Side-chain changes in a minibinder against FliJ

The binder covered a long, mostly helical surface of the flagellar protein FliJ from Spirochaetota, running from a nonpolar patch beside a loop to a stretch rich in arginine. All structures and outcomes described here are computed predictions, and none was checked by experiment.

Target sequence: MTAEIQLMTQFQFSLETLLSLRREQEQECEIALSRAVGRLVNIEKQIEDAAKKGEEVFLAGGNTLELLRLRENVWQKSRQDIQKLQEPREEARQQVSKERHVYRQAHAKKMALEKLREKRKEEWKIKIKREEIKQLDEVAKGAAARMKLRGGE

Starting binder sequence: MDPRERVIIALYRALQAGPRGMRRAFDRARERVRERAEAEADDDDDDDDDDDEIEDAEDDLIDAWLRGLDLLDPLLKFIMSLIDELEE

Predicted starting complex, target first:
């Protein structure tokens, strides 16, 4: 990159520091949301594992009445294990819902500034194009004036 | 064999098909949700909303599966009550 290119007017956004802060805040909220989801998913995996253990009693062979009672005991243990996990699951669901709300708010605040930045950049581009057209017109007028003087004589 | 015992065992065998079928349906549904997620991630139409929808869908599938298992409880308790009456 030559020094002349670096000396050209560059777009500067007056709220760049605030936008950077909002990008960081959004990222922190995204990480918090991801952690909350991880906790929910872990609890759901424990529930799934307990349910699968209960289901296995239906795969066993033999159907004496004594075996059906033993299978009922295993089934009830599975249901008890799942029930113990329901309150932590609900708490994790509520935490995920809270973190999603917080993230969505941070995202909306960041996007408002992102859109403003794009609007200011488009306005700046139009201003630069108008200045270029002006300079080209000045050059064309000068060249036309020289041609008239030369052709008159 | 006692005719009542034969009925009890037949009811239990009919019940056995339900949990296996529900588990297979749950596994297939969850796999379809995850496959859709992978396809959408590759499209560069990335959005955090897609991840939320996938996780909500998997949470809903677990709820549906657990509700299906909950329907088995009263049926099994009924079968156990029949066994109790037979053994008296």

The 88-residue minibinder met this surface with two helices. The first lay mainly near target Phe58, Leu59 and Leu65, while the second extended from target Tyr103 past Trp75 to Arg69. Every change was made in the binder, and each variant was compared with the baseline, meaning the best design up to that point.

(1) The Asp56Tyr+Asp73Gln variant's predicted engagement with the target weakened. On the second helix, Asp56 had formed a salt bridge with target Arg100, which tyrosine replaced with a hydrogen bond and packing. Gln73 kept the hydrogen bond to target Trp75 and added one to Gln76, but lost the salt bridge to Arg79. Removing acids opposite arginines may have been costly, although neither change was tested alone.

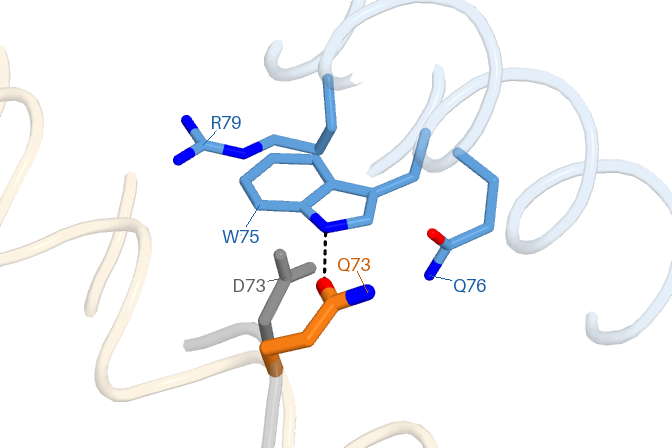
Asp73Gln with target Trp75, Gln76 and Arg79; in the close-ups the old side chain is gray, the new one orange and the target's residues blue. Each close-up shows one of several predicted models, with close polar atoms joined by dashes; only those that persist from model to model count as bonds in the text.

(2) For Ile83Asn, the predicted effect on binding was unfavorable. Near the end of the second helix, isoleucine had rested against target Leu65 and Leu68, whereas asparagine reached only Leu65. A polar amide was probably a poor partner for these leucines.

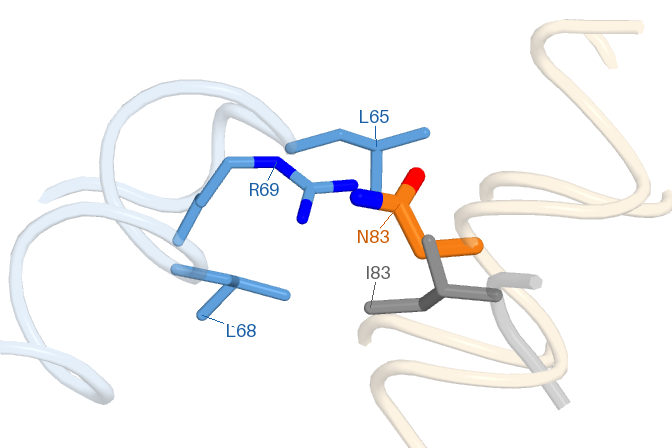
Ile83Asn with target Leu65, Leu68 and Arg69.

(3) In the model, Met80Glu appeared to leave the binder far worse at binding the target. Methionine, about a turn before Ile83, had lain across target Leu68, Arg69 and Glu72. Glutamate lost this packing and placed a negative charge near Glu72, both likely reasons for the large decline.

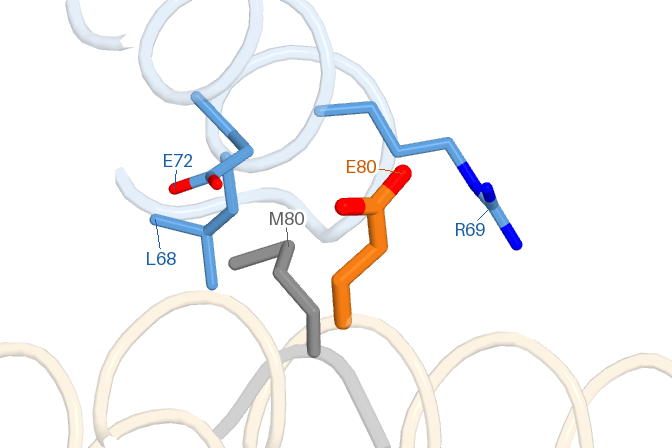
Met80Glu with target Leu68, Arg69 and Glu72.

(4) Tyr12Ile seemed to hurt predicted binding. On the first helix, the tyrosine had touched both target Phe58 and Leu68, but the shorter isoleucine retained only Leu68. Binder Ile83 also lost contact with that leucine. The site apparently needed the reach or flat ring of tyrosine as well as nonpolar character.

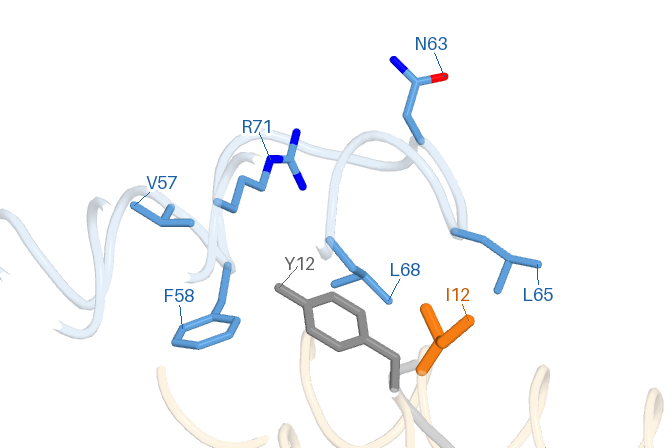
Tyr12Ile with target residues including Phe58, Leu65 and Leu68.

(5) The Leu66Ala variant's computed engagement with the target fell sharply. Midway along the second helix, leucine had nestled against target Ile47 and Ile82. Alanine reached neither and showed only a backbone hydrogen bond with target Arg79. Its methyl group presumably left a nonpolar space unfilled.

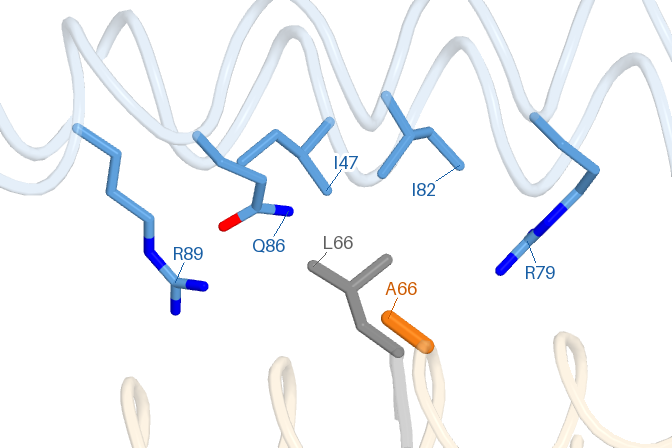
Leu66Ala with target residues including Ile47, Arg79 and Ile82.

(6) For Asp59His, the prediction was essentially no effect. This second-helix aspartate had formed salt bridges with target Arg89 and Arg93, but also sat near the like-charged Glu44. Histidine gave up the bridges, hydrogen-bonded to Glu44 and lay against Leu40, Glu44 and Arg93, while a backbone hydrogen bond with Arg89 persisted. The gains and losses may have cancelled.

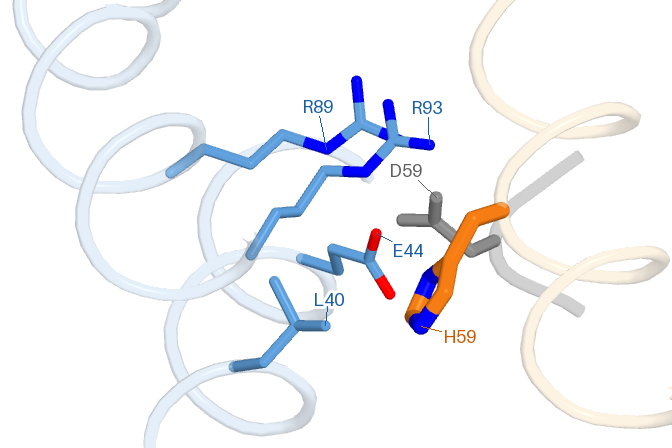
Asp59His with target Leu40, Glu44, Arg89 and Arg93.

(7) In the model, Glu5Asn+Arg23Tyr appeared to leave the binder no better or worse at binding. On the first helix, Asn5 touched target Leu65 as glutamate had. Tyr23 stayed against target Lys52 without the arginine's charge repulsion, and added a hydrogen bond to target Glu48 and a backbone one with target Glu55. These seemingly useful contacts brought no net gain, and the starting design remained the baseline.

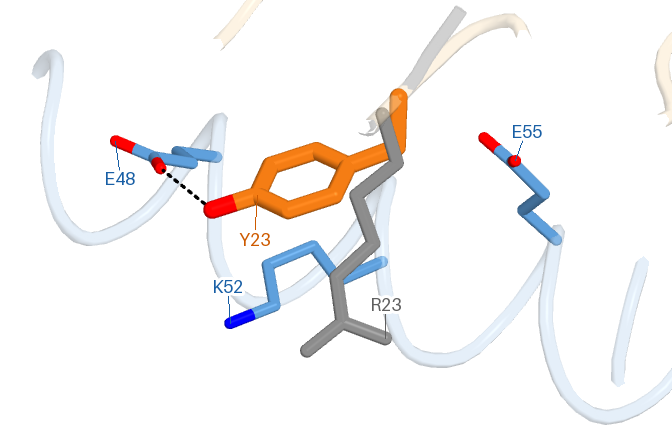
Arg23Tyr with target Glu48, Lys52 and Glu55.

(8) Pro19Arg seemed to help predicted binding. This first-helix proline had touched only target Phe58. Arginine kept that contact and extended to target Glu55, lying against it and forming a salt bridge. Binder Gln16 and Arg20 also gained hydrogen bonds to the backbone of target Ala60 and Leu59, respectively. The charge pair and the closer fit nearby plausibly both contributed. This variant became the baseline.

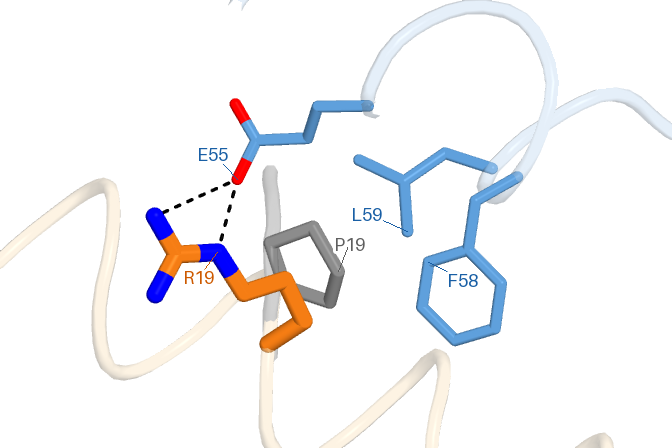
Pro19Arg with target Glu55, Phe58 and Leu59.

(9) The Asp52Gln+Asp59Ser variant's predicted engagement with the target strengthened. On the second helix, Gln52 lost the salt bridges to target Arg100 and Arg104, but still lay against the former and hydrogen-bonded to the latter. Binder Asp48 took up salt bridges to both. Ser59 gave up the bridges to target Arg89 and Arg93, and hydrogen-bonded to Glu44 where aspartate had met a like charge.

Histidine had relieved the same repulsion without a net benefit, so that relief alone was not a sufficient explanation, and credit could not be assigned to either change. Both were carried into the baseline.

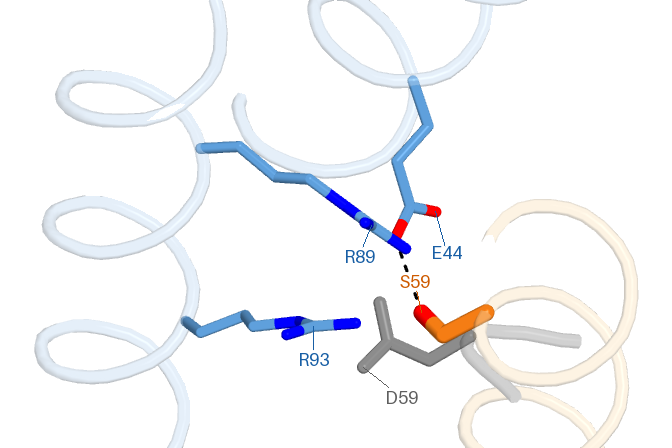
Asp59Ser with target Glu44, Arg89 and Arg93.

(10) For Ile9Phe, the computed effect on binding was negligible. Early in the first helix, isoleucine had touched Asn63 in the target's loop, and the larger ring also reached Thr64, Leu65 and Leu68. The contacts did not explain why this wider coverage brought no gain.

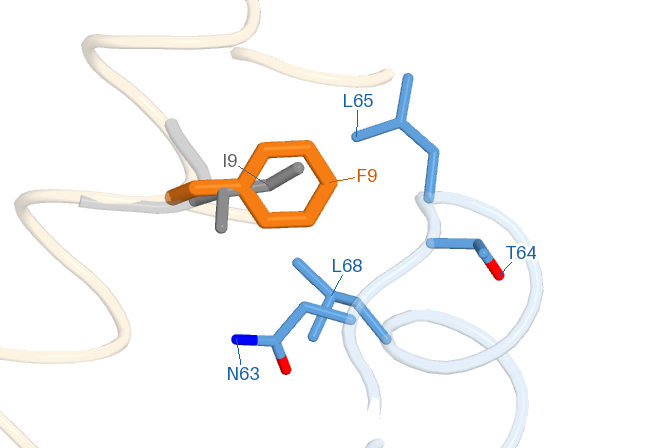
Ile9Phe with target Asn63, Thr64, Leu65 and Leu68.

(11) In the model, Ile9Phe+Ile62Leu appeared to leave binding about where it was. Phe9 repeated its broader contacts. On the second helix, Leu62 kept the isoleucine's packing against target Glu44 and Arg89 and extended it to Ile47 and Glu48. The added contact at both sites seemed tolerated but unnecessary.

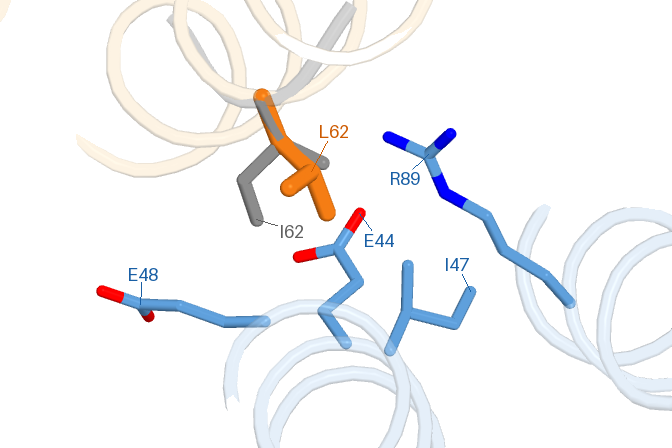
Ile62Leu, from the double variant, with target Glu44, Ile47, Glu48 and Arg89.

(12) Ile62Leu alone seemed neutral for predicted binding. Leucine again added target Ile47 and Glu48 to the existing contacts, and binder Trp65 again reached target Glu55. The two similarly sized nonpolar residues appeared interchangeable here, and the baseline kept Ile62.

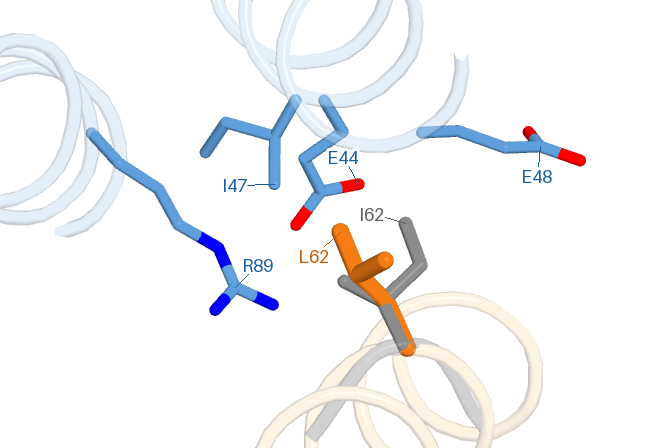
Ile62Leu with target Glu44, Ile47, Glu48 and Arg89.

(13) The Gln16Met variant's modelled engagement with the target faded. In the baseline, this first-helix glutamine hydrogen-bonded to the backbone of target Phe58 and Ala60 and lay against Phe58 and Leu59. Methionine held no stable contact, and binder Leu15, Arg19 and Arg20 also lost interactions in that region. The amide, which methionine lacks, probably helped to position the helix against the loop.

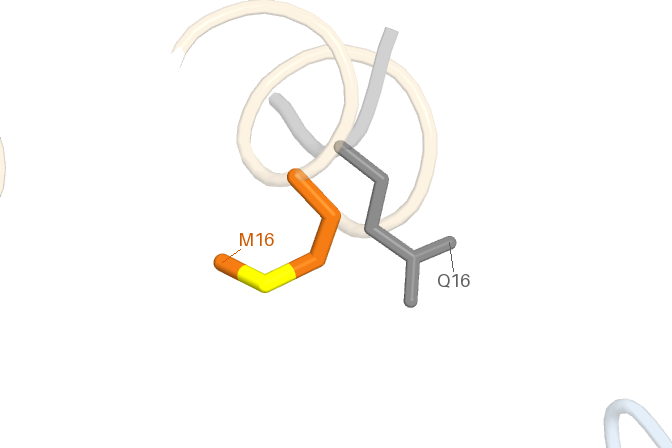
Gln16Met, with the old binder overlaid on the new pose and no target residue near enough to be drawn.

(14) For Arg30Ser+Asp49Glu, the prediction was no appreciable effect. Ser30, on the first helix, lost the arginine's salt bridge to target Glu48 and made no lasting contact. Glu49, on the second, only grazed target Arg104, with which aspartate had paired. Both bridges therefore seemed dispensable.

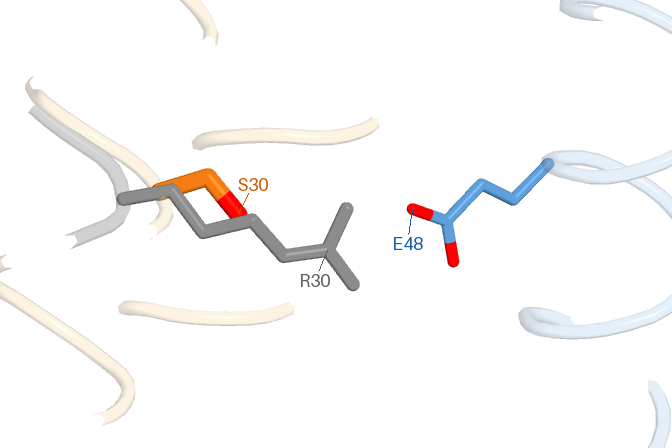
Arg30Ser with target Glu48.

(15) In the model, Asp48Glu+Glu55Leu appeared to leave the binder about as good at binding as before. Early in the second helix, binder Glu48 kept the salt bridge to target Arg100 and the contact with Tyr103, but lost Arg104. Leu55 gave up the glutamate's bridge to target Arg100, stayed against Val37 and also reached Leu40. Nonpolar packing may have offset the lost charge pairs.

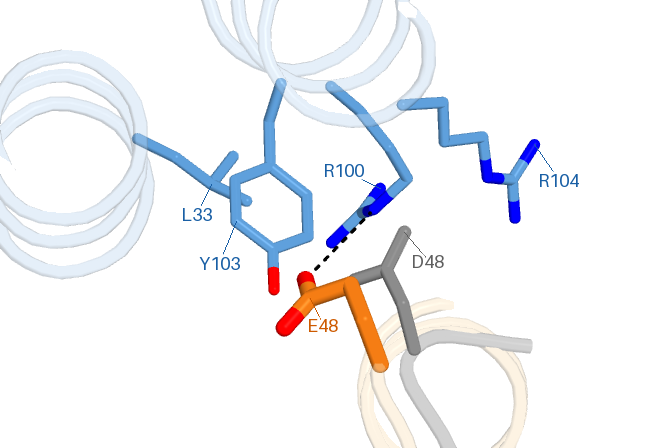
Asp48Glu with target Leu33, Arg100, Tyr103 and Arg104.

(16) Asp48Tyr+Met80Arg seemed to impair predicted binding. Tyr48 lost the salt bridges to target Arg100 and Arg104, instead hydrogen-bonding to Glu30 and lying against it and Tyr103. Arg80 still touched target Arg69 and Glu72 and hydrogen-bonded to Asn73, but lost Leu68 and brought a positive charge close to Arg69. As with Met80Glu, this suggested that position 80 suited an uncharged, nonpolar residue, although Tyr48 could also have been responsible.

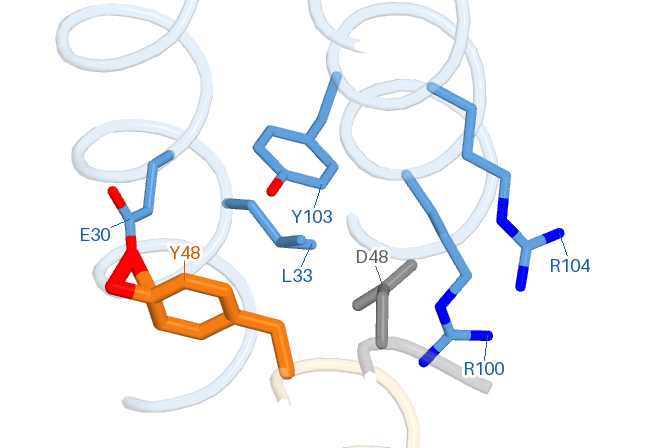
Asp48Tyr with target residues including Glu30, Arg100, Tyr103 and Arg104.

(17) The Glu55Arg+Leu69Tyr variant's predicted engagement with the target declined. Arg55 still touched target Val37 but faced Arg100 with a like charge instead of a salt bridge, and binder Asp48 lost its bridges to Arg100 and Arg104. Further along the second helix, Tyr69 kept the leucine's contacts with target Ala51 and Trp75 and added Arg79 and Ile82. It also hydrogen-bonded to target Ser78 and the backbone of target Ala51 and Glu55. Repulsion at Arg100 was a plausible cause, but the tyrosine's effect was not isolated.

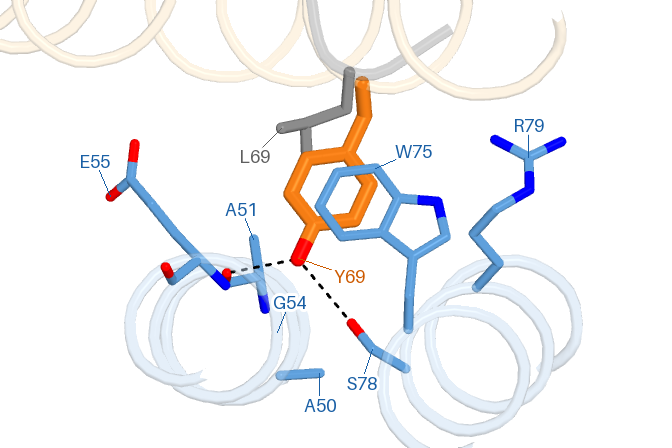
Leu69Tyr with target residues including Ala51, Glu55, Trp75, Ser78 and Arg79.

The best design overall was variant 9, carrying Pro19Arg+Asp52Gln+Asp59Ser. It was predicted to bind far better than the starting design, and its interface was modelled with confidence.

Final binder sequence: MDPRERVIIALYRALQAGRRGMRRAFDRARERVRERAEAEADDDDDDDDDDQEIEDAESDLIDAWLRGLDLLDPLLKFIMSLIDELEE

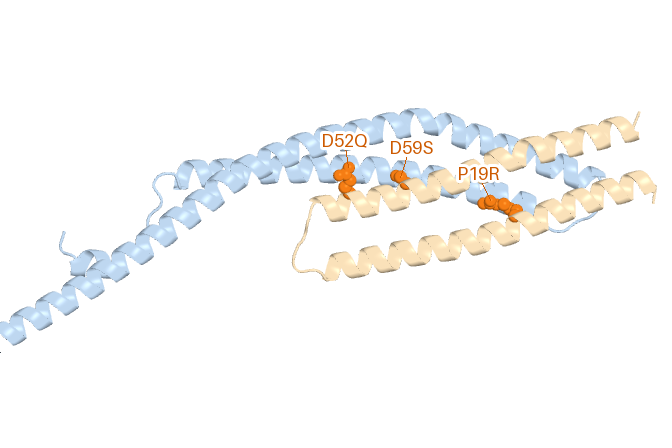
The final complex, with the target in pale blue, the binder in pale orange and side chains that differ from the start as orange spheres.

The predictions favored, above all, a binder that covered the target's nonpolar sites. Binder Leu66 served target Ile47 and Ile82, Met80 and Ile83 served the region around Leu68, and the ring of Tyr12 spanned Phe58 and Leu68. Smaller, polar or charged replacements at these positions fared worse. Beside the target's loop, the predictions favored Gln16 for backbone hydrogen bonds and Arg19 for pairing with target Glu55.

Along the arginine-rich stretch, the favored design combined neutral, polar Gln52 and Ser59 with acids at binder positions 48, 55, 63 and 70, so not every possible salt bridge was needed. Extra contacts from positions 9 and 62 offered no predicted gain. The predictions argued against shrinking Leu66, placing a charge at position 80 or removing the amide at position 16 and, less certainly, against setting a positive charge opposite target Arg100.